Researcher: The target is a STAS/SEC14 domain-containing protein from Microbulbifer: MGFQIRFNSAVRTVSAIFFDRVELADKIASARQVAEKYGHLNPLSILVDVRNADIDMTIEERRQFGAFAAHLPGLSHARIAVLHAADRNANVVINSTAQSEGMHIVEFVSEQAALNWLRSADTSDVPAGH

The starting binder is a nanobody: EVKLVESGGGLVQPGGSLRLSCAASGFTGSILLMGWYRQTPGKQRDLVADILNGGTIIYGDSVKGRFTISRDNTKNTVYLQMNSLKPEDTAVYYCAAFLLGGRSGYYWGQGTQVTVSS

Backbone model:
């Protein structure tokens, strides 16, 4: 099992950190855990870190997971920053599929840029309602 | 109209067996996963078993080794063979499918009661 879920309460950000071999079942399990534990948060900010992941999924499996994430209750409303290695975008098919299904995902190679985007989310696309 | 129809529930003695089935119909697109959840009064639905489109199977810890999930793709049907049943397996068993395309998301059957009692 090549993932870990962390929550940083100071910035209200869930981190899903993937490492080693990652299969479709691992992706589904991680999505279910986030949805169960943190799906009540609104807004829900998630950092997906795939910099050290070997994503062992077929193209069709990647598309299927992207669509799954976009429609999973408790996850589908999230704003997701995907942090990938500068020389390899391991999550690109998942991200593009989820985006086409309406999920708010942006890709980054800089952890600080990803965190800055997550913290600024309500001011750029949807008014904070304050 | 998407329908999931469960059958095979009932009353059985401890140590006995039951076989549940669930047929899916009325959907467009594809099934990412199909499987079974169970629920006792006052508790959340717990995963019993899933089978993913590619054949990967996921079992809940409490049923691993005793339950076997299988499917017939020609009928869009999944089966749950439940062996060595225990009183704690008593629950309403729900068929679930996650569909992709059309209206993507989870779809649920109405549930079938399984009661394990002497």

Where do they meet?

Modeller: On a mostly helical target surface, where Leu24, Ala25, Ile28, Ala67, Phe68 and Leu72 lie alongside Arg32, Gln64 and His71. Numbering is sequential along each chain. All structures and outcomes here are computed predictions, not measurements.

Researcher: In the binder's CDR3, Leu100 rests against target Gln64 and Ala67, while Gly102 has no steady partner. Is p.Leu100Val/p.Gly102Arg worth synthesizing for tighter predicted binding?

Modeller: Likely yes, and it becomes the parent, the design that further changes build on. Val100 keeps the same partners and Arg102 finds none. Binder Ser30 gains a hydrogen bond to target Gln64, and binder Leu32 reaches target Leu24 and Ile28. The loops may settle better, though neither change can be credited alone.

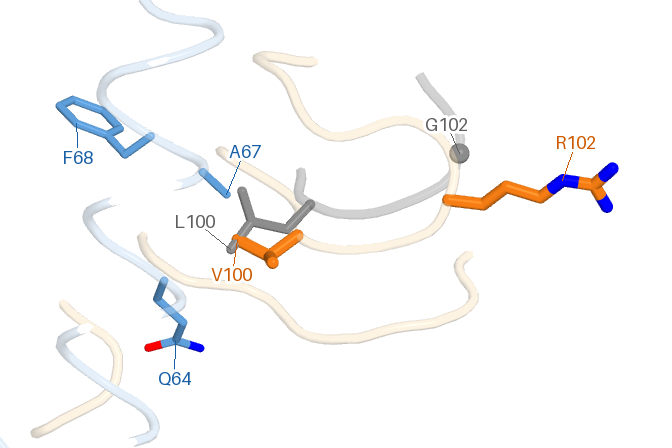
The p.Leu100Val/p.Gly102Arg changes with target Gln64, Ala67 and Phe68, showing old side chains in gray, new in orange and target residues in blue. In every panel, a dashed line is a polar contact in that particular model; the discussion ignores those that don't recur across predictions.

Researcher: Ile58 in CDR2 only grazes target Arg32. Does p.Ile58Phe leave the target held more firmly in the model?

Modeller: Yes, it is predicted to bind more firmly and becomes the parent. Phe58 lies against target Ala25 and Ile28, and binder Thr56 also meets Ala25. The ring probably reaches a hydrophobic patch that isoleucine misses.

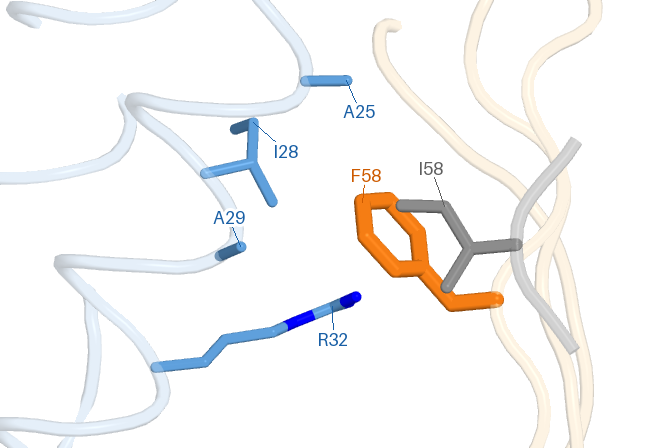
The p.Ile58Phe change with target Ala25, Ile28, Ala29 and Arg32.

Researcher: Thr56 now touches target Ala25, and Ser104 in CDR3 touches target His71. True or false: p.Thr56Phe/p.Ser104Lys costs predicted binding.

Modeller: True, a great deal. The mutant has no reliable placement on the target. Either larger side chain might crowd the interface.

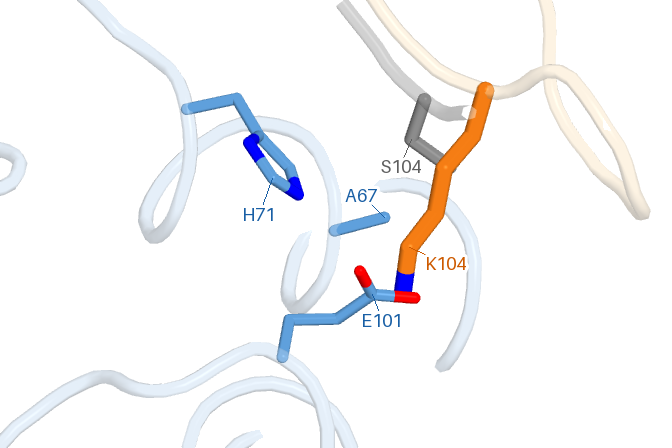
The p.Ser104Lys change, laid onto the parent's pose, with target Ala67, His71 and Glu101.

Researcher: Would p.Thr56Leu alone, at that Ala25 contact, hurt the modelled grip?

Modeller: Yes, predicted binding weakens sharply, again without a trustworthy pose. The position may need something small or polar.

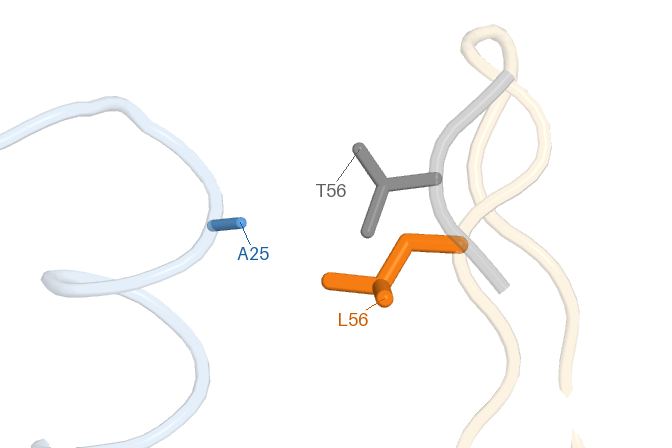
The p.Thr56Leu change with target Ala25.

Researcher: Phe58 covers target Ala25 and Ile28. Would p.Phe58Leu be expected to raise or lower binding?

Modeller: Lower it, most likely. Leu58 loses both contacts and only brushes target Arg32, as isoleucine does. Hydrophobicity seems insufficient without the ring's reach.

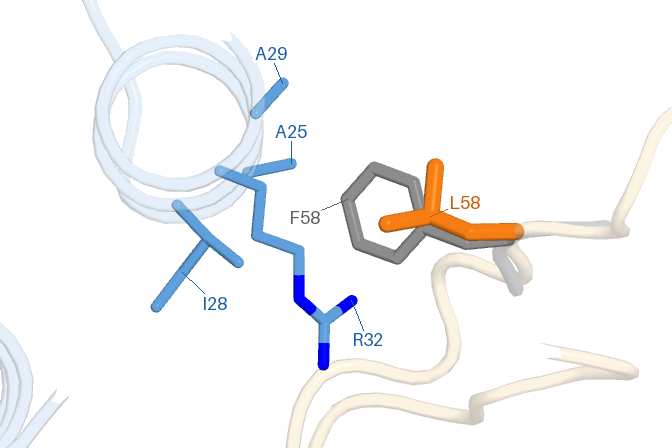
The p.Phe58Leu change with target Ala25, Ile28, Ala29 and Arg32.

Researcher: Ser104 sits against target His71. Do the predictions make p.Ser104Leu worth synthesizing?

Modeller: No, it is predicted to bind far worse. Leu104 touches target Ala67, His71 and Glu101, while binder Leu33 and Leu47 pick up target Phe68 and Arg32, respectively. But binder Ser30 and Leu32 lose target Gln64, and Val100 loses Ala67. The added bulk may shift the whole binder.

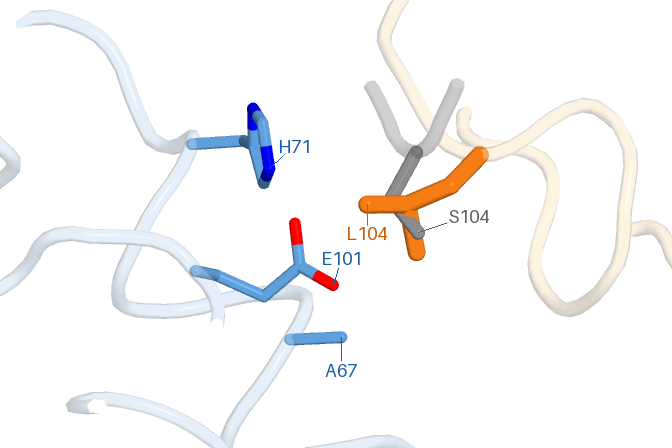
The p.Ser104Leu change with target Ala67, His71 and Glu101.

Researcher: Phe98 in CDR3 nestles against target Ala67, Phe68 and His71. Does p.Phe98Asn give a firmer predicted hold?

Modeller: No, a far weaker one, with no dependable pose. A small polar amide probably cannot replace the ring's packing against aromatic neighbors.

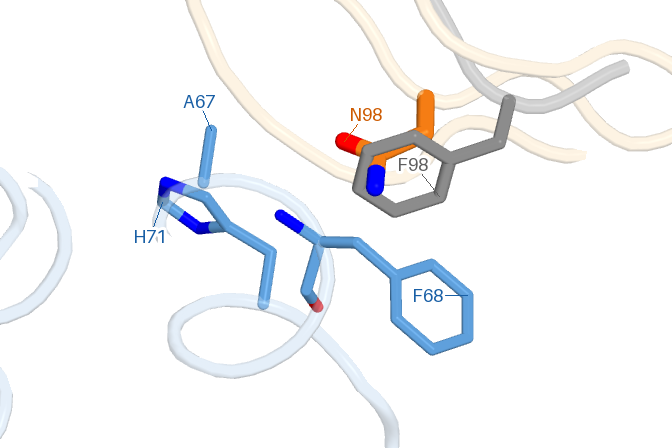
The p.Phe98Asn change with target Ala67, Phe68 and His71.

Researcher: Leu33 in CDR1 skims target Arg32 and Phe68, and Phe58 covers target Ala25 and Ile28. True or false: p.Leu33Ile/p.Phe58Ile costs predicted binding.

Modeller: True, and the loss is large. Ile33 settles against Phe68, but Ile58 only grazes Arg32. Losing the ring probably contributes, while Ile33's own effect is not isolated.

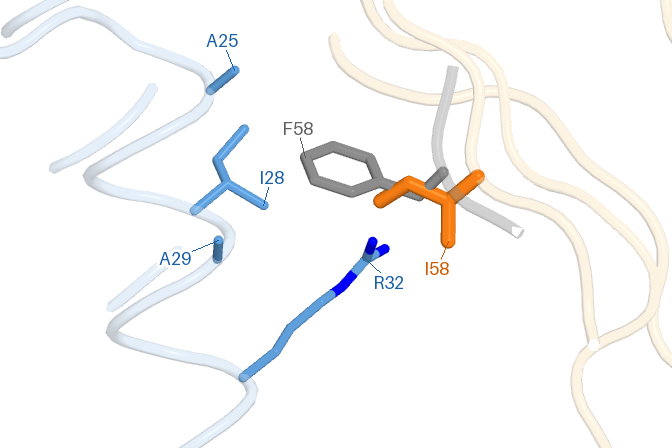
The p.Phe58Ile change with target Ala25, Ile28, Ala29 and Arg32.

Researcher: Asn53 in CDR2 lightly touches target Gln64. Could p.Asn53Tyr boost computed affinity?

Modeller: No, it likely stays level, so the parent keeps Asn53. Tyr53 makes no lasting contact, suggesting that its ring finds nothing to lie against.

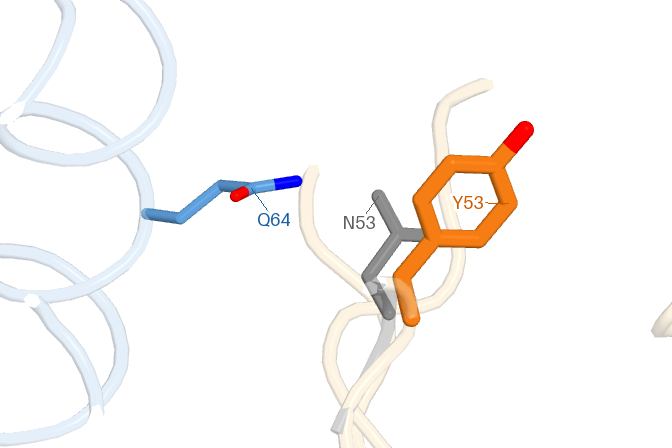
The p.Asn53Tyr change with target Gln64.

Researcher: Asp50 in CDR2 forms a salt bridge with target Arg32. Would p.Asp50Gly hurt the modelled grip?

Modeller: Yes, severely. The bridge disappears, as does binder Tyr106's hydrogen bond to Arg32. Binder Phe58 trades target Ala25 for Arg32, and Val100 loses target Ala67. The carboxylate probably both balances and positions the arginine.

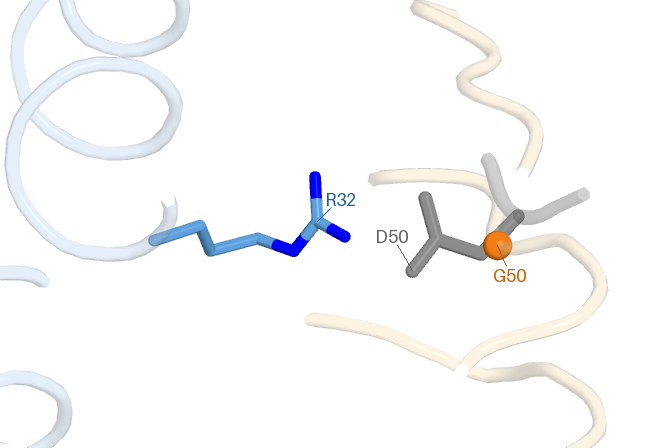
The p.Asp50Gly change with target Arg32.

Researcher: Leu52 in CDR2 fits against target Leu24, Ala25 and Ile28. Should p.Leu52Phe raise or lower predicted binding?

Modeller: Lower it greatly, with no convincing pose. This spot may be too snug for a rigid ring.

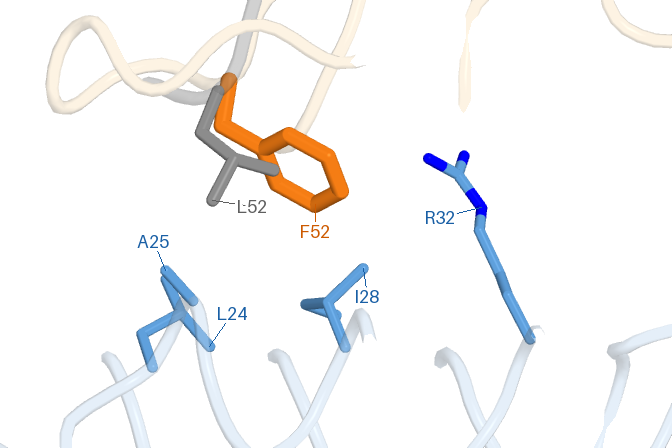
The p.Leu52Phe change with target Leu24, Ala25, Ile28 and Arg32.

Researcher: In CDR1, Leu32 contacts target Ile28, Gln64 and Phe68, while Leu33 skims target Arg32 and Phe68. Is p.Leu32Thr/p.Leu33Glu worth making?

Modeller: No, it is predicted to bind far worse and cannot be placed reliably. Polar side chains probably suit the surface around Phe68 poorly, though either change could be responsible.

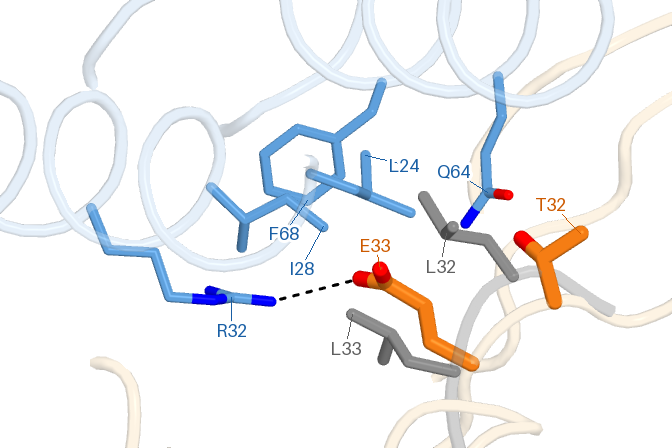
The p.Leu32Thr/p.Leu33Glu changes with target Leu24, Ile28, Arg32, Gln64 and Phe68.

Researcher: Ser30 in CDR1 hydrogen-bonds to target Gln64. Is p.Ser30Ala expected to hold more firmly than the parent?

Modeller: No, about as firmly, and Ser30 stays. Ala30 merely brushes Gln64, so that hydrogen bond appears to add little.

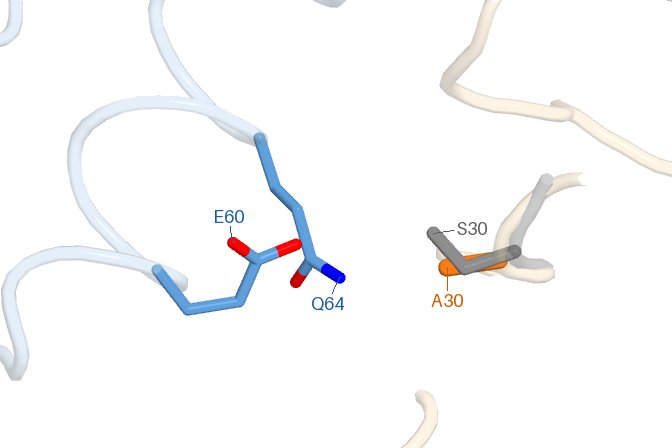
The p.Ser30Ala change with target Glu60 and Gln64.

Researcher: Leu99 in CDR3 has no stable contact with the target. True or false: p.Leu99Ile costs predicted binding.

Modeller: False; it gains predicted binding and becomes the parent. Ile99 has no steady partner either, but binder Leu33 now rests on target Phe68, and binder Asn53 hydrogen-bonds to target Gln64. Branching nearer the backbone may adjust the loops, although the contacts don't show how.

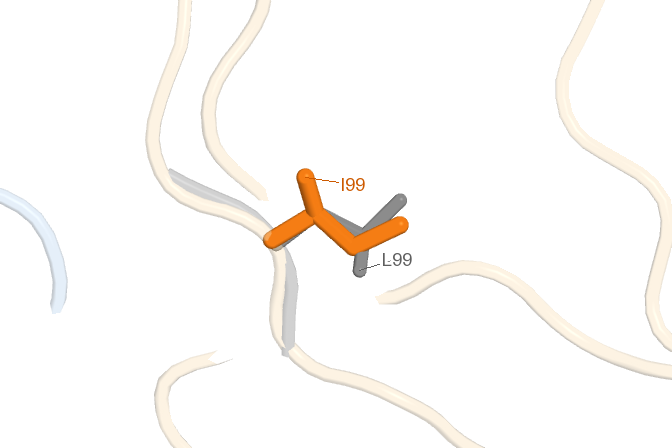
The p.Leu99Ile change, with no target residue close enough to draw.

Researcher: Phe98 meets target Ala67, Phe68 and His71. Could p.Phe98Tyr boost computed affinity?

Modeller: No, it likely reduces it sharply, leaving no credible pose. The extra hydroxyl may clash or be buried without a partner. Taken with the asparagine mutant, this suggests a close-fitting nonpolar site.

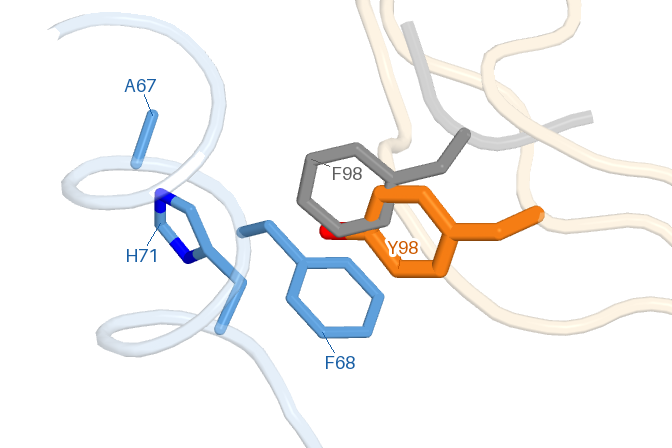
The p.Phe98Tyr change with target Ala67, Phe68 and His71.

Researcher: In this parent, Asn53 bonds to target Gln64 and Phe58 leans on target Ile28. Would p.Asn53Asp/p.Phe58Leu hurt the modelled grip?

Modeller: Yes, greatly. Asp53 loses Gln64, and Leu58 only grazes target Ile28 and Arg32. Binder Leu33 leaves target Phe68, although binder Leu32 gains Ile28 and framework Tyr37 hydrogen-bonds to Arg32. Leu58 is unfavorable alone in the earlier parent, and the new charge may add to the cost.

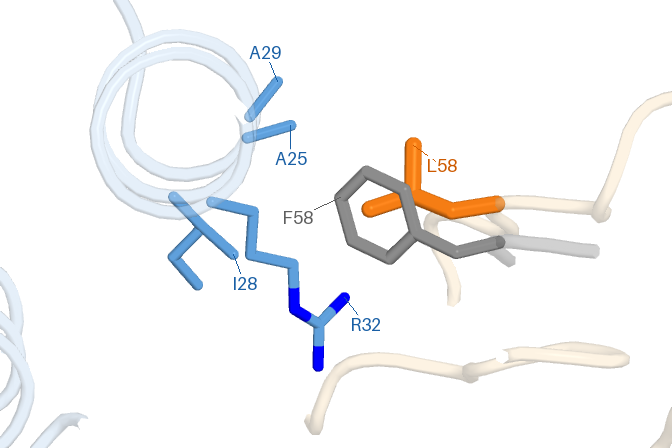
The p.Phe58Leu change with target Ala25, Ile28, Ala29 and Arg32.

Researcher: Leu33 touches target Phe68, while Tyr106 in CDR3 hydrogen-bonds to target Arg32 and lies against Phe68 and Pro73. Would p.Leu33Phe/p.Tyr106Phe raise or lower expected binding?

Modeller: Lower it, most likely by a lot. Both new rings touch Phe68, and Phe106 also meets target Leu72 and Pro73, but the bond to Arg32 is gone. Binder Phe58 gains target Ala29, and Ser104 gains a backbone hydrogen bond with target His71. The missing hydroxyl, the bulk at 33, or both may outweigh those gains.

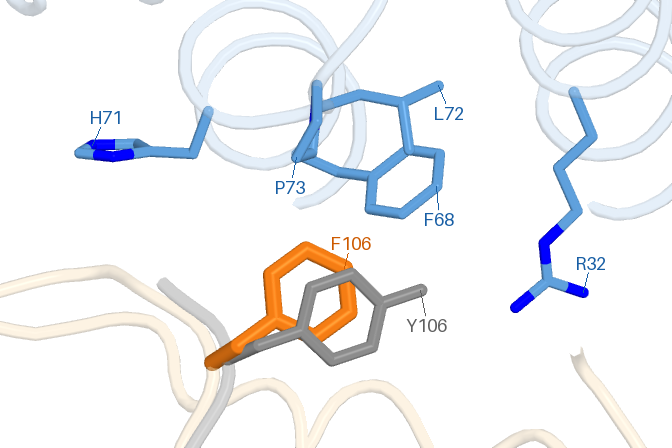
The p.Tyr106Phe change with target Arg32, Phe68, His71, Leu72 and Pro73.

Researcher: Which design ranks highest overall?

Modeller: The p.Ile58Phe/p.Leu99Ile/p.Leu100Val/p.Gly102Arg mutant, with a confidently modelled interface and far better predicted binding than the start: EVKLVESGGGLVQPGGSLRLSCAASGFTGSILLMGWYRQTPGKQRDLVADILNGGTIFYGDSVKGRFTISRDNTKNTVYLQMNSLKPEDTAVYYCAAFIVGRRSGYYWGQGTQVTVSS

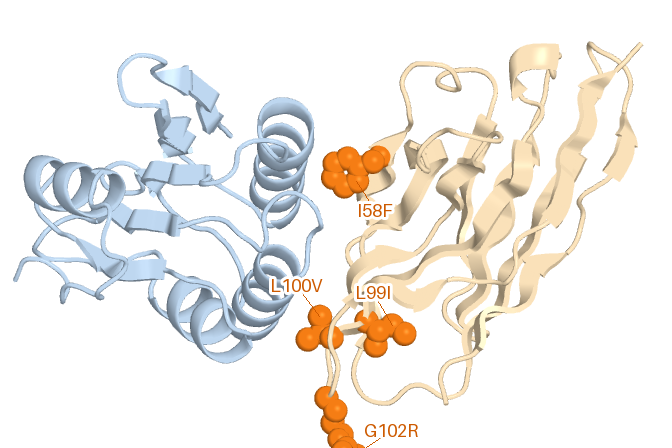
The whole final complex, with the target in pale blue, the binder in pale orange and side chains that differ from the start as orange spheres.

Researcher: What does this target want from a binder?

Modeller: The predictions favor closely fitted hydrophobic side chains on two patches. Binder Leu52, Phe58 and the small Thr56 cover the target's Leu24, Ala25 and Ile28. Binder Phe98, Val100, Leu32 and Leu33 cover the region around target Ala67 and Phe68, with Ile99 apparently helping indirectly. Val100 is supported only as a pair with Arg102. Target Arg32 favors an acidic partner at binder position 50, and possibly Tyr106's hydroxyl too.

They disfavor extra bulk at binder positions 52, 56 and 104, polar groups at 98, and aliphatic replacements at 58. Positions 30 and 53 look more tolerant, and additional contacts alone do not ensure better predicted binding.